Side-chain choices in a minibinder against ferric uptake regulation protein

The surface covered by the binder combined strands, loops and parts of helices with the target's N-terminus, and it presented a mixture of aromatic, aliphatic and positively charged side chains. The target was the ferric uptake regulation protein from Bacteroidales, and the binder was a helical minibinder of 86 residues.

Target sequence: MIVTSLEDLRSRLRAYVSENGLRHTPERYSILEVAYNLKKIFTPDDLFDLTRENGLPVSLSTVYNTLTLLERCGIVLRLPSPETKYQYLMASFAEQCPLLFCTECAQFSTYYRRNVKSILADKDLRPPRFSYRQAIICLYGICDKCRKKQSALKKAADKAAPKKKK

Starting binder sequence: SEEEQERIDDLMEEVYDEVQLLIDLLEDGEDGADEAYERIRAKLEELKRLMSPEEYQEFKELVEMFASQNADDATAERVQAFIRSQ

A model of the two together, with the target as the first chain:
């Protein structure tokens, strides 16, 4: 079983807040619930928009600060994008699926492979003098949509080109 | 059992392949979506019998995430609604 419940995540956040002497703010737990239900890669703006749709009176800065806290708790993962915008995913999803970053369109996608979780848990990957909490697989390349678009543009260009005379 | 786990793993990979095909058909407006839905339903039905309820629900959530990341918003919503109903 690899399901992480919302209550488990709330408990993790409570423990972190208490251990670090932070105030318990109800807005943080509401934002956590909204993020938990997204079930996709999201930006802080995506999460903010959803809090607005849910009637939560939180500011964008509160969403950013809460995401920073959720990242430090290991609840969400900031994805390793070369782009300047911040993208996040619930850590429980990221630990189960490879992340695919397309260098052409700057979008993340995922897919399934049966052995990802066991590969990431393999003790042979454990670096010396480092305690890690999370591990992910991220592959950089070109997505099928971008590859097909490039192929279609090439075919269109070939049809439009003047035929060679010799 | 070991045999059951291998069948589960095969079915999971097949569902991802079929969902990607379904996404492509829906986004391109091509024929064949109905058949793809039926193949996915059949595979999910078998997975439901082989998995615990908790494992099956978790797998559906992974497929929903796959759809959201690999399809435009409208197509993703259609596929996600289908997966949830299974």
């Amino acid at each position: 079983m690899i399901v992480t419940s919302l209550e488990d995540l709330r408990s993790r956040l409570r423990a972190y807040v208490s251990e670090n002497g932070l105030r318990h703010t109800p807005e943080r737990y509401s934002i956590l619930e909204v993020a938990y239900n997204l079930k996709k890669i999201f930006t802080p703006d995506d999460l903010f928009d959803l809090t607005r749709e849910n009637g939560l009176p939180v500011s964008l800065s509160t969403v950013y600060n809460t995401l920073t806290l959720l990242e430090r708790c290991g609840i969400v993962l900031r994805l390793p994008s070369p782009e300047t915008k911040y993208q996040y995913l619930m850590a429980s999803f990221a630990e189960q699926c490879p992340l695919l970053f397309c260098t052409e369109c700057a979008q993340f996608s995922t897919y399934y492979r049966r052995n990802v979780k066991s590969i990431l848990a393999d003790k042979d990957l454990r670096p010396p003098r480092f305690s890690y909490r999370q591990a992910i697989i991220c592959l950089y390349g070109i997505c099928d949509k971008c590859r097909k678009k490039q192929s279609a543009l090439k075919k269109a260009a070939d049809k439009a080109a003047p035929k060679k005379k010799k | 059992s070991e045999e059951e786990q291998e069948r589960i793993d095969d079915l999971m990979e097949e569902v991802y392949d079929e969902v990607q095909l379904l996404i492509d058909l829906l986004e391109d407006g091509e024929d064949g979506a109905d058949e793809a839905y039926e193949r996915i339903r059949a595979k999910l039905e078998e997975l439901k019998r082989l998995m615990s309820p908790e494992e099956y629900q978790e797998f559906k959530e992974l497929v929903e995430m796959f759809a959201s990341q690999n399809a435009d918003d409208a197509t993703a919503e259609r596929v996600q609604a289908f997966i949830r109903s299974q």

All structures, and all judgments of stronger, weaker or unchanged binding, were computed rather than measured. Each mutant carried a substitution in the binder and was compared with its parent, meaning the best design up to that point.

1. With N70->Q in place in helix 3, the binder was predicted to bind about as well as the starting design. Neither sequence could be placed on the target with confidence, so there were no reliable contacts by which to judge the longer amide side chain. The starting design remained the parent.

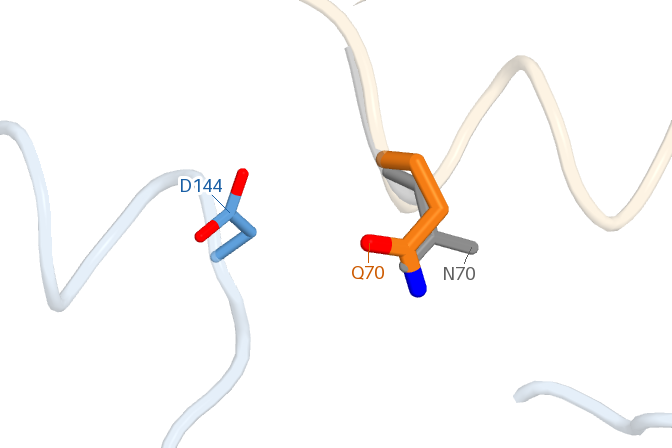
N70->Q near target D144, with the old binder laid onto the new pose, the old side chain in gray, the new one in orange and the target residue in blue. The close-ups each come from a single predicted structure, whose polar contacts are dashed; the text goes by what most predictions agree on, which may be fewer bonds.

2. Carrying Y16->F in helix 1, the modelled complex appeared far more stable than the parent. The tyrosine version had no dependable binding position, whereas the mutant docked with F16 against target Y112. Phenylalanine is tyrosine without the hydroxyl, a group that is costly to bury unless it finds a hydrogen-bond partner. A purely nonpolar ring may therefore have suited this aromatic patch better. The mutant became the parent.

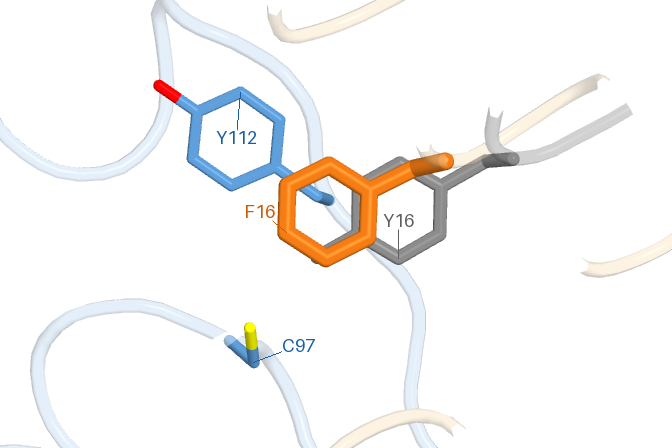
Y16->F, shown with target C97 and Y112.

3. For the M12->E mutant, predicted binding was far worse. In the parent, M12 lay one turn from F16 in helix 1 and also rested against target Y112. With glutamate there, the binder no longer had a well-defined placement. The likely reason was that a carboxylate, which prefers water, had replaced a flexible nonpolar side chain at a packing site. M12 was kept.

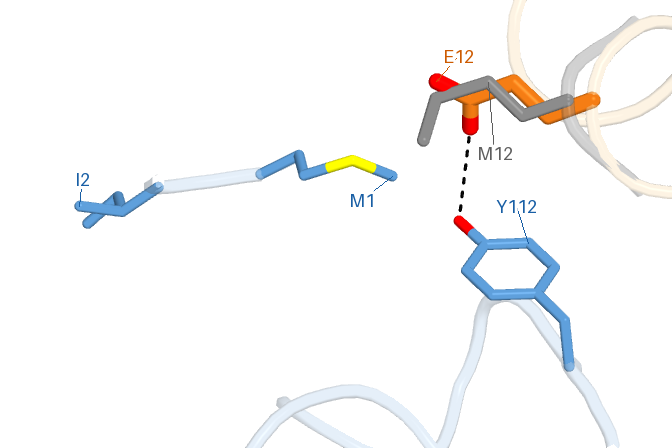
M12->E, shown with target M1, I2 and Y112.

4. D17->Y, in helix 1, probably made no difference to predicted binding. D17 had formed a salt bridge with target R113, while the tyrosine found no lasting partner. Binder E13 also lost its packing on target R113, and binder Q69 its packing on target K40, although binder E61 gained contact with target K39. The salt bridge thus seemed dispensable, or its loss was offset. The parent was unchanged.

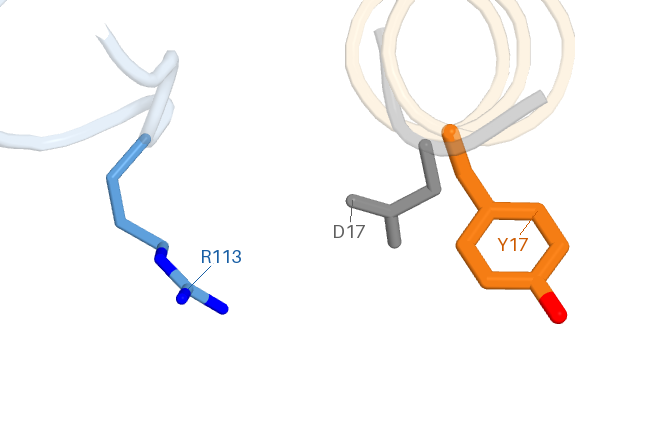
D17->Y, shown with target R113.

5. With M12->Q in place, the binder was expected to bind far worse. Glutamine only grazed target Y112, against which methionine had packed. In helix 3, binder E58 lost its contact with target M1 and its hydrogen bond to the backbone of target I2, and binder E61 lost its hydrogen bond to target Y36. Since neutral glutamine and charged glutamate both fared badly, the position seemed to need nonpolar packing, and avoiding a charge was not enough. M12 again stayed.

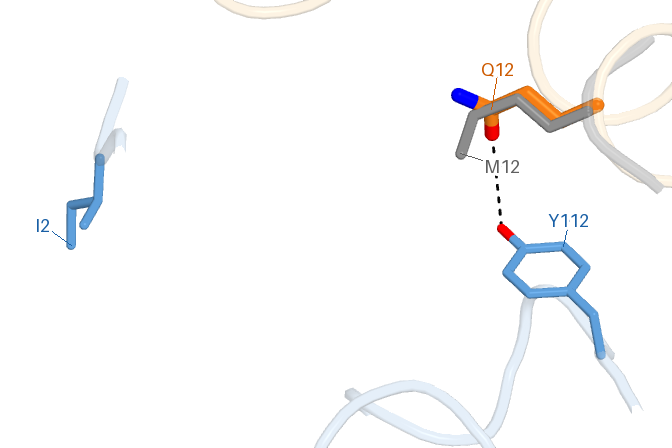
M12->Q, shown with target I2 and Y112.

6. Carrying Q69->V in helix 3, the computed complex appeared more stable than the parent. Glutamine had lain against target K40, I41 and T110 and made hydrogen bonds to the backbone of target I41 and F108. Valine packed among target I41, F93, S109 and T110. Binder M65 gained contact with target L89, while binder E61 lost its hydrogen bond to target Y36 and binder L62 left target V3 and C97. A compact hydrophobic group beside isoleucine and phenylalanine was plausibly worth more than the hydrogen bonds given up. V69 was carried forward alongside F16.

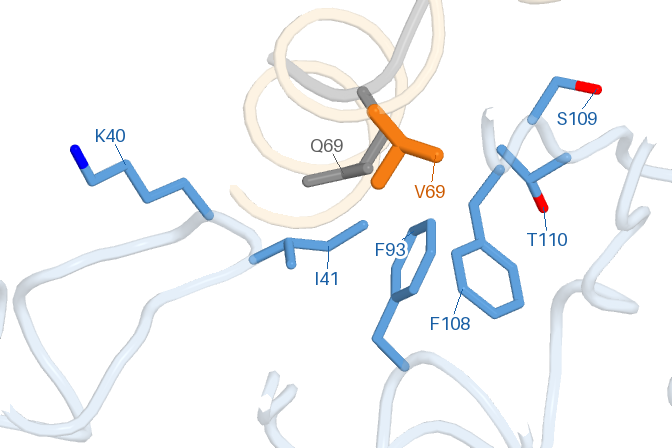
Q69->V, shown with target K40, I41, F93, F108, S109 and T110.

7. For the E13->D mutant, the interface was predicted to be weaker. From helix 1, E13 had stretched along target Y112, R113 and R114, forming both a salt bridge with R114 and a hydrogen bond to its backbone. Aspartate preserved the interactions with target R114 but no longer packed on Y112 or R113. As the charge was the same, the loss pointed to the value of glutamate's extra methylene and longer reach. E13 was retained.

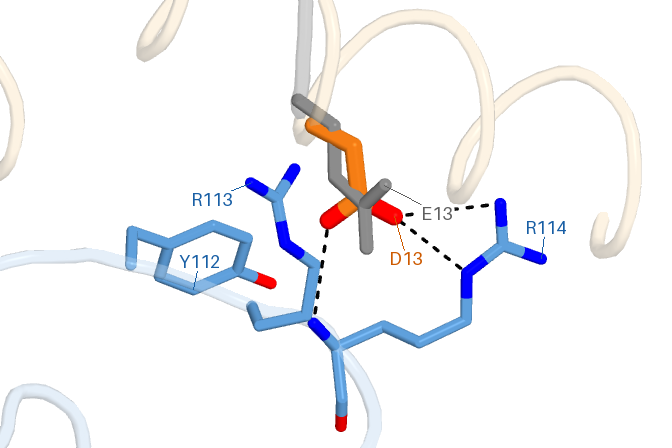
E13->D, shown with target Y112, R113 and R114.

8. E64->D, in helix 3, probably left computed binding unchanged. In this parent E64 only brushed target K39, and the shorter aspartate made no persistent contact. The same shortening that had mattered at binder position 13 was tolerated here, presumably because there was little packing to lose. The substitution was not adopted.

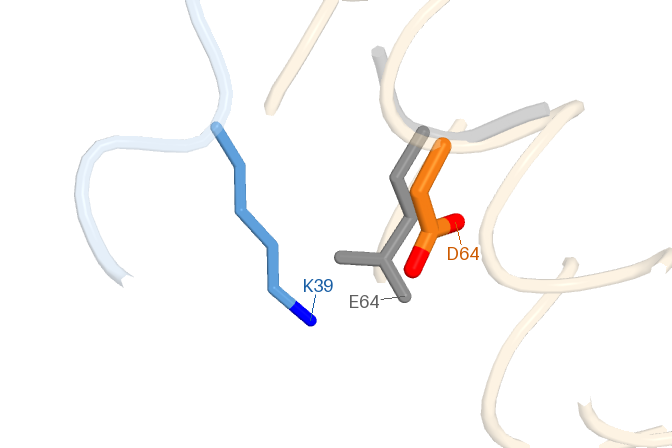
E64->D, shown with target K39.

9. With S68->G in place in helix 3, the binder was predicted to bind better. Serine had made a hydrogen bond to the backbone of target K39 and packed on target K40, while glycine only skimmed both. Elsewhere, binder E61 regained its hydrogen bond to target Y36, binder L62 returned to target V3, and binder D73 formed a salt bridge with target K40. Contacts of binder E58 with target V3 and binder L62 with target Q96 were lost. Glycine usually destabilizes a helix, but removing the side chain may have let the surrounding surfaces fit together better. The new parent carried G68 as well as F16 and V69.

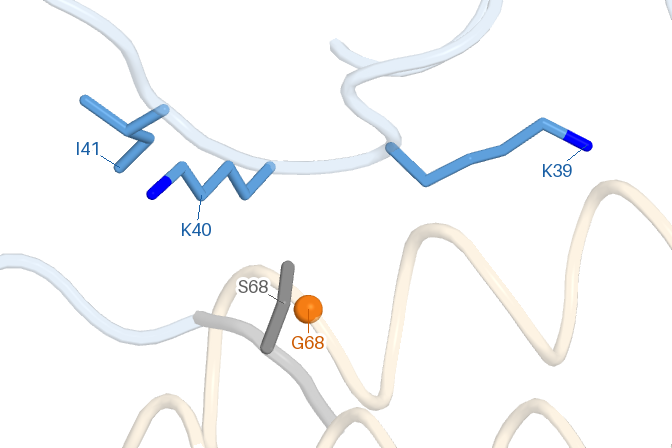
S68->G, shown with target K39, K40 and I41.

10. Carrying E27->W in helix 1, the modelled complex appeared about as stable as the parent. A salt bridge with target K145 gave way to a glancing contact between tryptophan and the same lysine. This suggested that the ion pair contributed little, and that a large ring offered no benefit without a surface to lie against. E27 stayed.

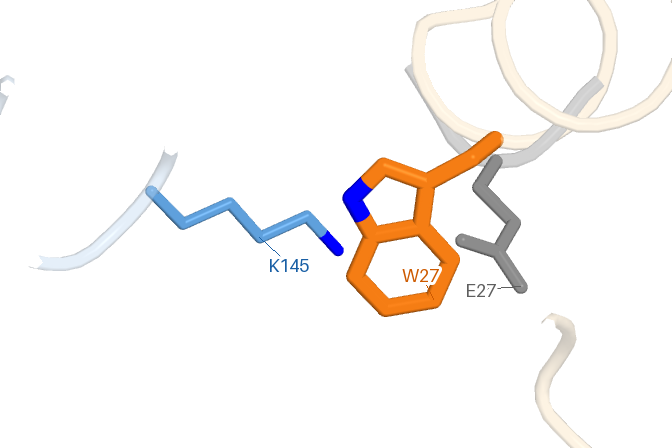
E27->W, shown with target K145.

11. For the D17->E mutant, predicted binding was much the same. Although glutamate kept the negative charge, it did not maintain the salt bridge with target R113, and binder E13 lost its packing on that arginine. Tyrosine and glutamate had now both removed these contacts without a clear penalty, which argued that neither contact was essential. The parent kept D17.

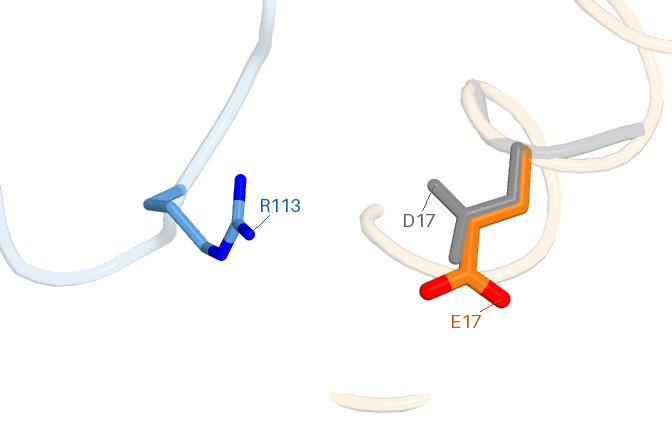
D17->E, shown with target R113.

12. K60->M, in helix 3, probably had no effect on modelled binding. Neither lysine nor methionine engaged the target consistently, so the added hydrophobic character apparently had nothing to act on. Binder E58 lost its hydrogen bond to the backbone of target I2 at no evident cost. The parent stood.

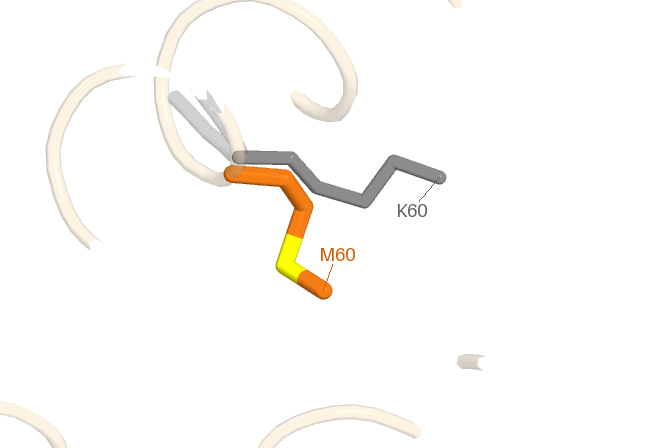
K60->M, with no target residue close enough to be drawn.

13. With G68->I in place, the binder was predicted to bind far worse. Isoleucine pressed against target K39 and K40, which glycine had hardly reached. However, binder E61 lost its hydrogen bond to target Y36, binder M65 left target M90, and binder V69 left target I41. The bulky, branched side chain probably propped helix 3 away from its other partners. That reading fitted the order at this position, with glycine ahead of serine and far ahead of isoleucine. G68 was kept.

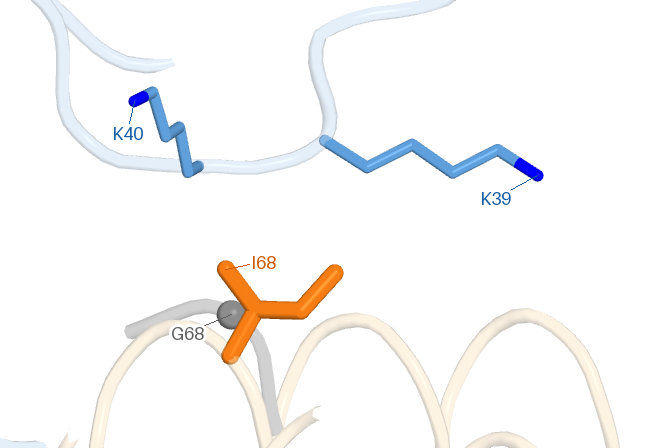
G68->I, shown with target K39 and K40.

14. Carrying E13->I, the computed complex appeared less stable than the parent. Isoleucine still packed along target Y112, R113 and R114, but it could form neither the salt bridge nor the backbone hydrogen bond with R114. Binder E6 also lost its salt bridge to that arginine. Aspartate had kept the polar interactions and isoleucine the packing, yet both fell short, so the site seemed to reward glutamate for supplying the two together. E13 remained.

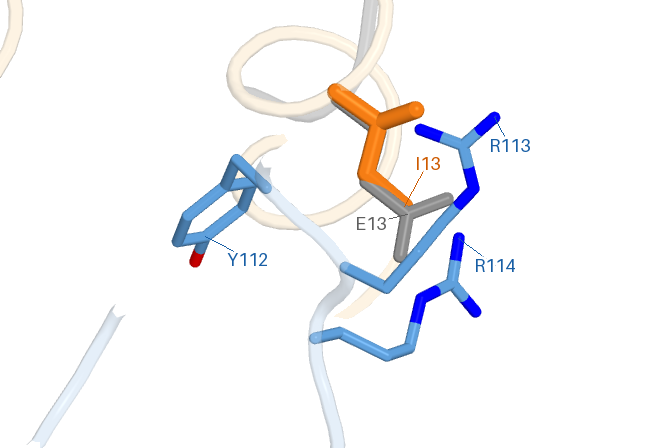
E13->I, shown with target Y112, R113 and R114.

15. For the D10->N mutant, the interface was expected to hold about equally well. In helix 1, the salt bridge from D10 to target R114 became a hydrogen bond from the similarly sized amide, and binder E58 gained packing on target I2. A neutral partner may have sufficed because binder E6 and E13 already offered negative charge near the arginine. The substitution was not carried forward.

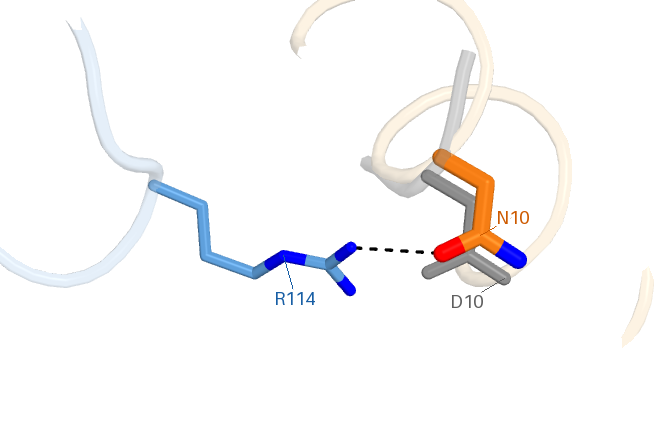
D10->N, shown with target R114.

16. E58->D, in helix 3, probably made no difference to predicted binding. Glutamate had touched target M1 and made a hydrogen bond to the backbone of target I2. Aspartate rested on target V3 instead, and binder L62 lost contact with target I2. The target's N-terminus seemed able to accept either arrangement, and the parent retained E58.

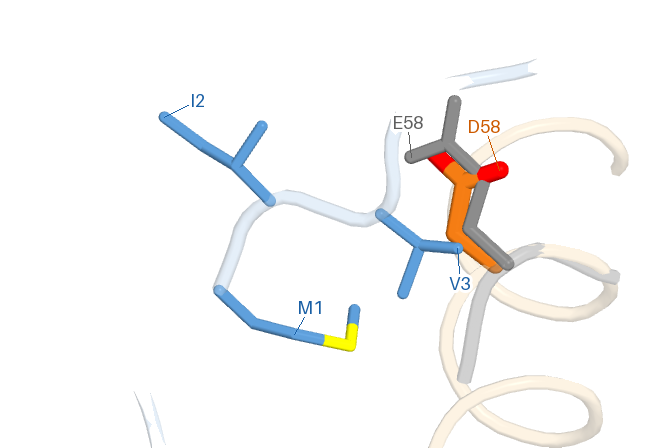
E58->D, shown with target M1, I2 and V3.

17. With M51->F in place in a binder loop, computed binding stayed about the same. Methionine had scarcely reached target I2, whereas phenylalanine packed against it, as did binder E58. The contacts did not explain why this added packing brought no gain. M51 was kept.

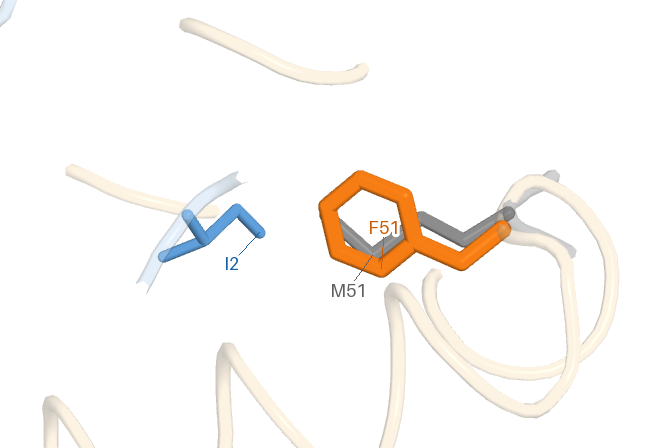
M51->F, shown with target I2.

The best design of the series was mutant 9, which carried Y16->F + S68->G + Q69->V. It had a confidently modelled interface and was predicted to bind far better than the starting design.

Final binder sequence: SEEEQERIDDLMEEVFDEVQLLIDLLEDGEDGADEAYERIRAKLEELKRLMSPEEYQEFKELVEMFAGVNADDATAERVQAFIRSQ

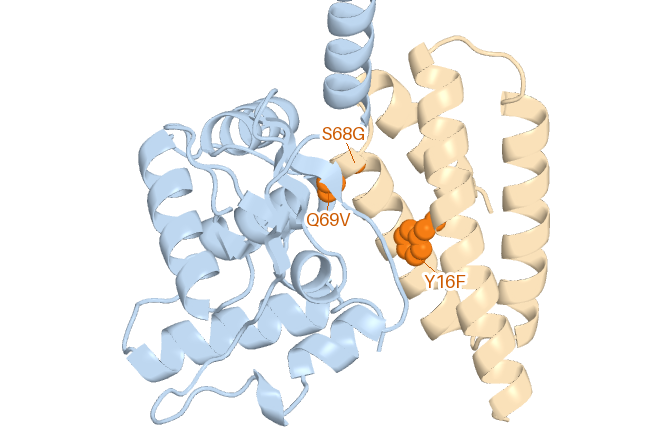
The whole final complex, with the target in pale blue, the binder in pale orange and the side chains that differ from the start as orange spheres.

Taken together, the predictions favored a binder that held this target mainly through helices 1 and 3. On helix 1, they favored nonpolar side chains against target Y112, with methionine at binder position 12 and phenylalanine at 16. Position 13 did best with glutamate, which was long enough to pack along the target loop and carried the charge to pair with target R114.

On helix 3, they favored glycine at binder position 68, opposite target K39 and K40, and a compact hydrophobic valine at 69, against target I41 and F93. Binder L62, M65 and F66 completed the modelled nonpolar patch around target F93, although they were never varied. Binder N70 lay against target S109 and T110, but it had been varied only before the binder had a reliable placement.

Binder positions 10, 17, 27, 51, 58, 60 and 64 tolerated the substitutions tried, even where a salt bridge was lost. The choices to avoid, according to the predictions, were a polar or charged side chain at 12, a ring hydroxyl at 16, a shorter acid or a nonpolar residue at 13, a long polar side chain at 69, and bulk at 68.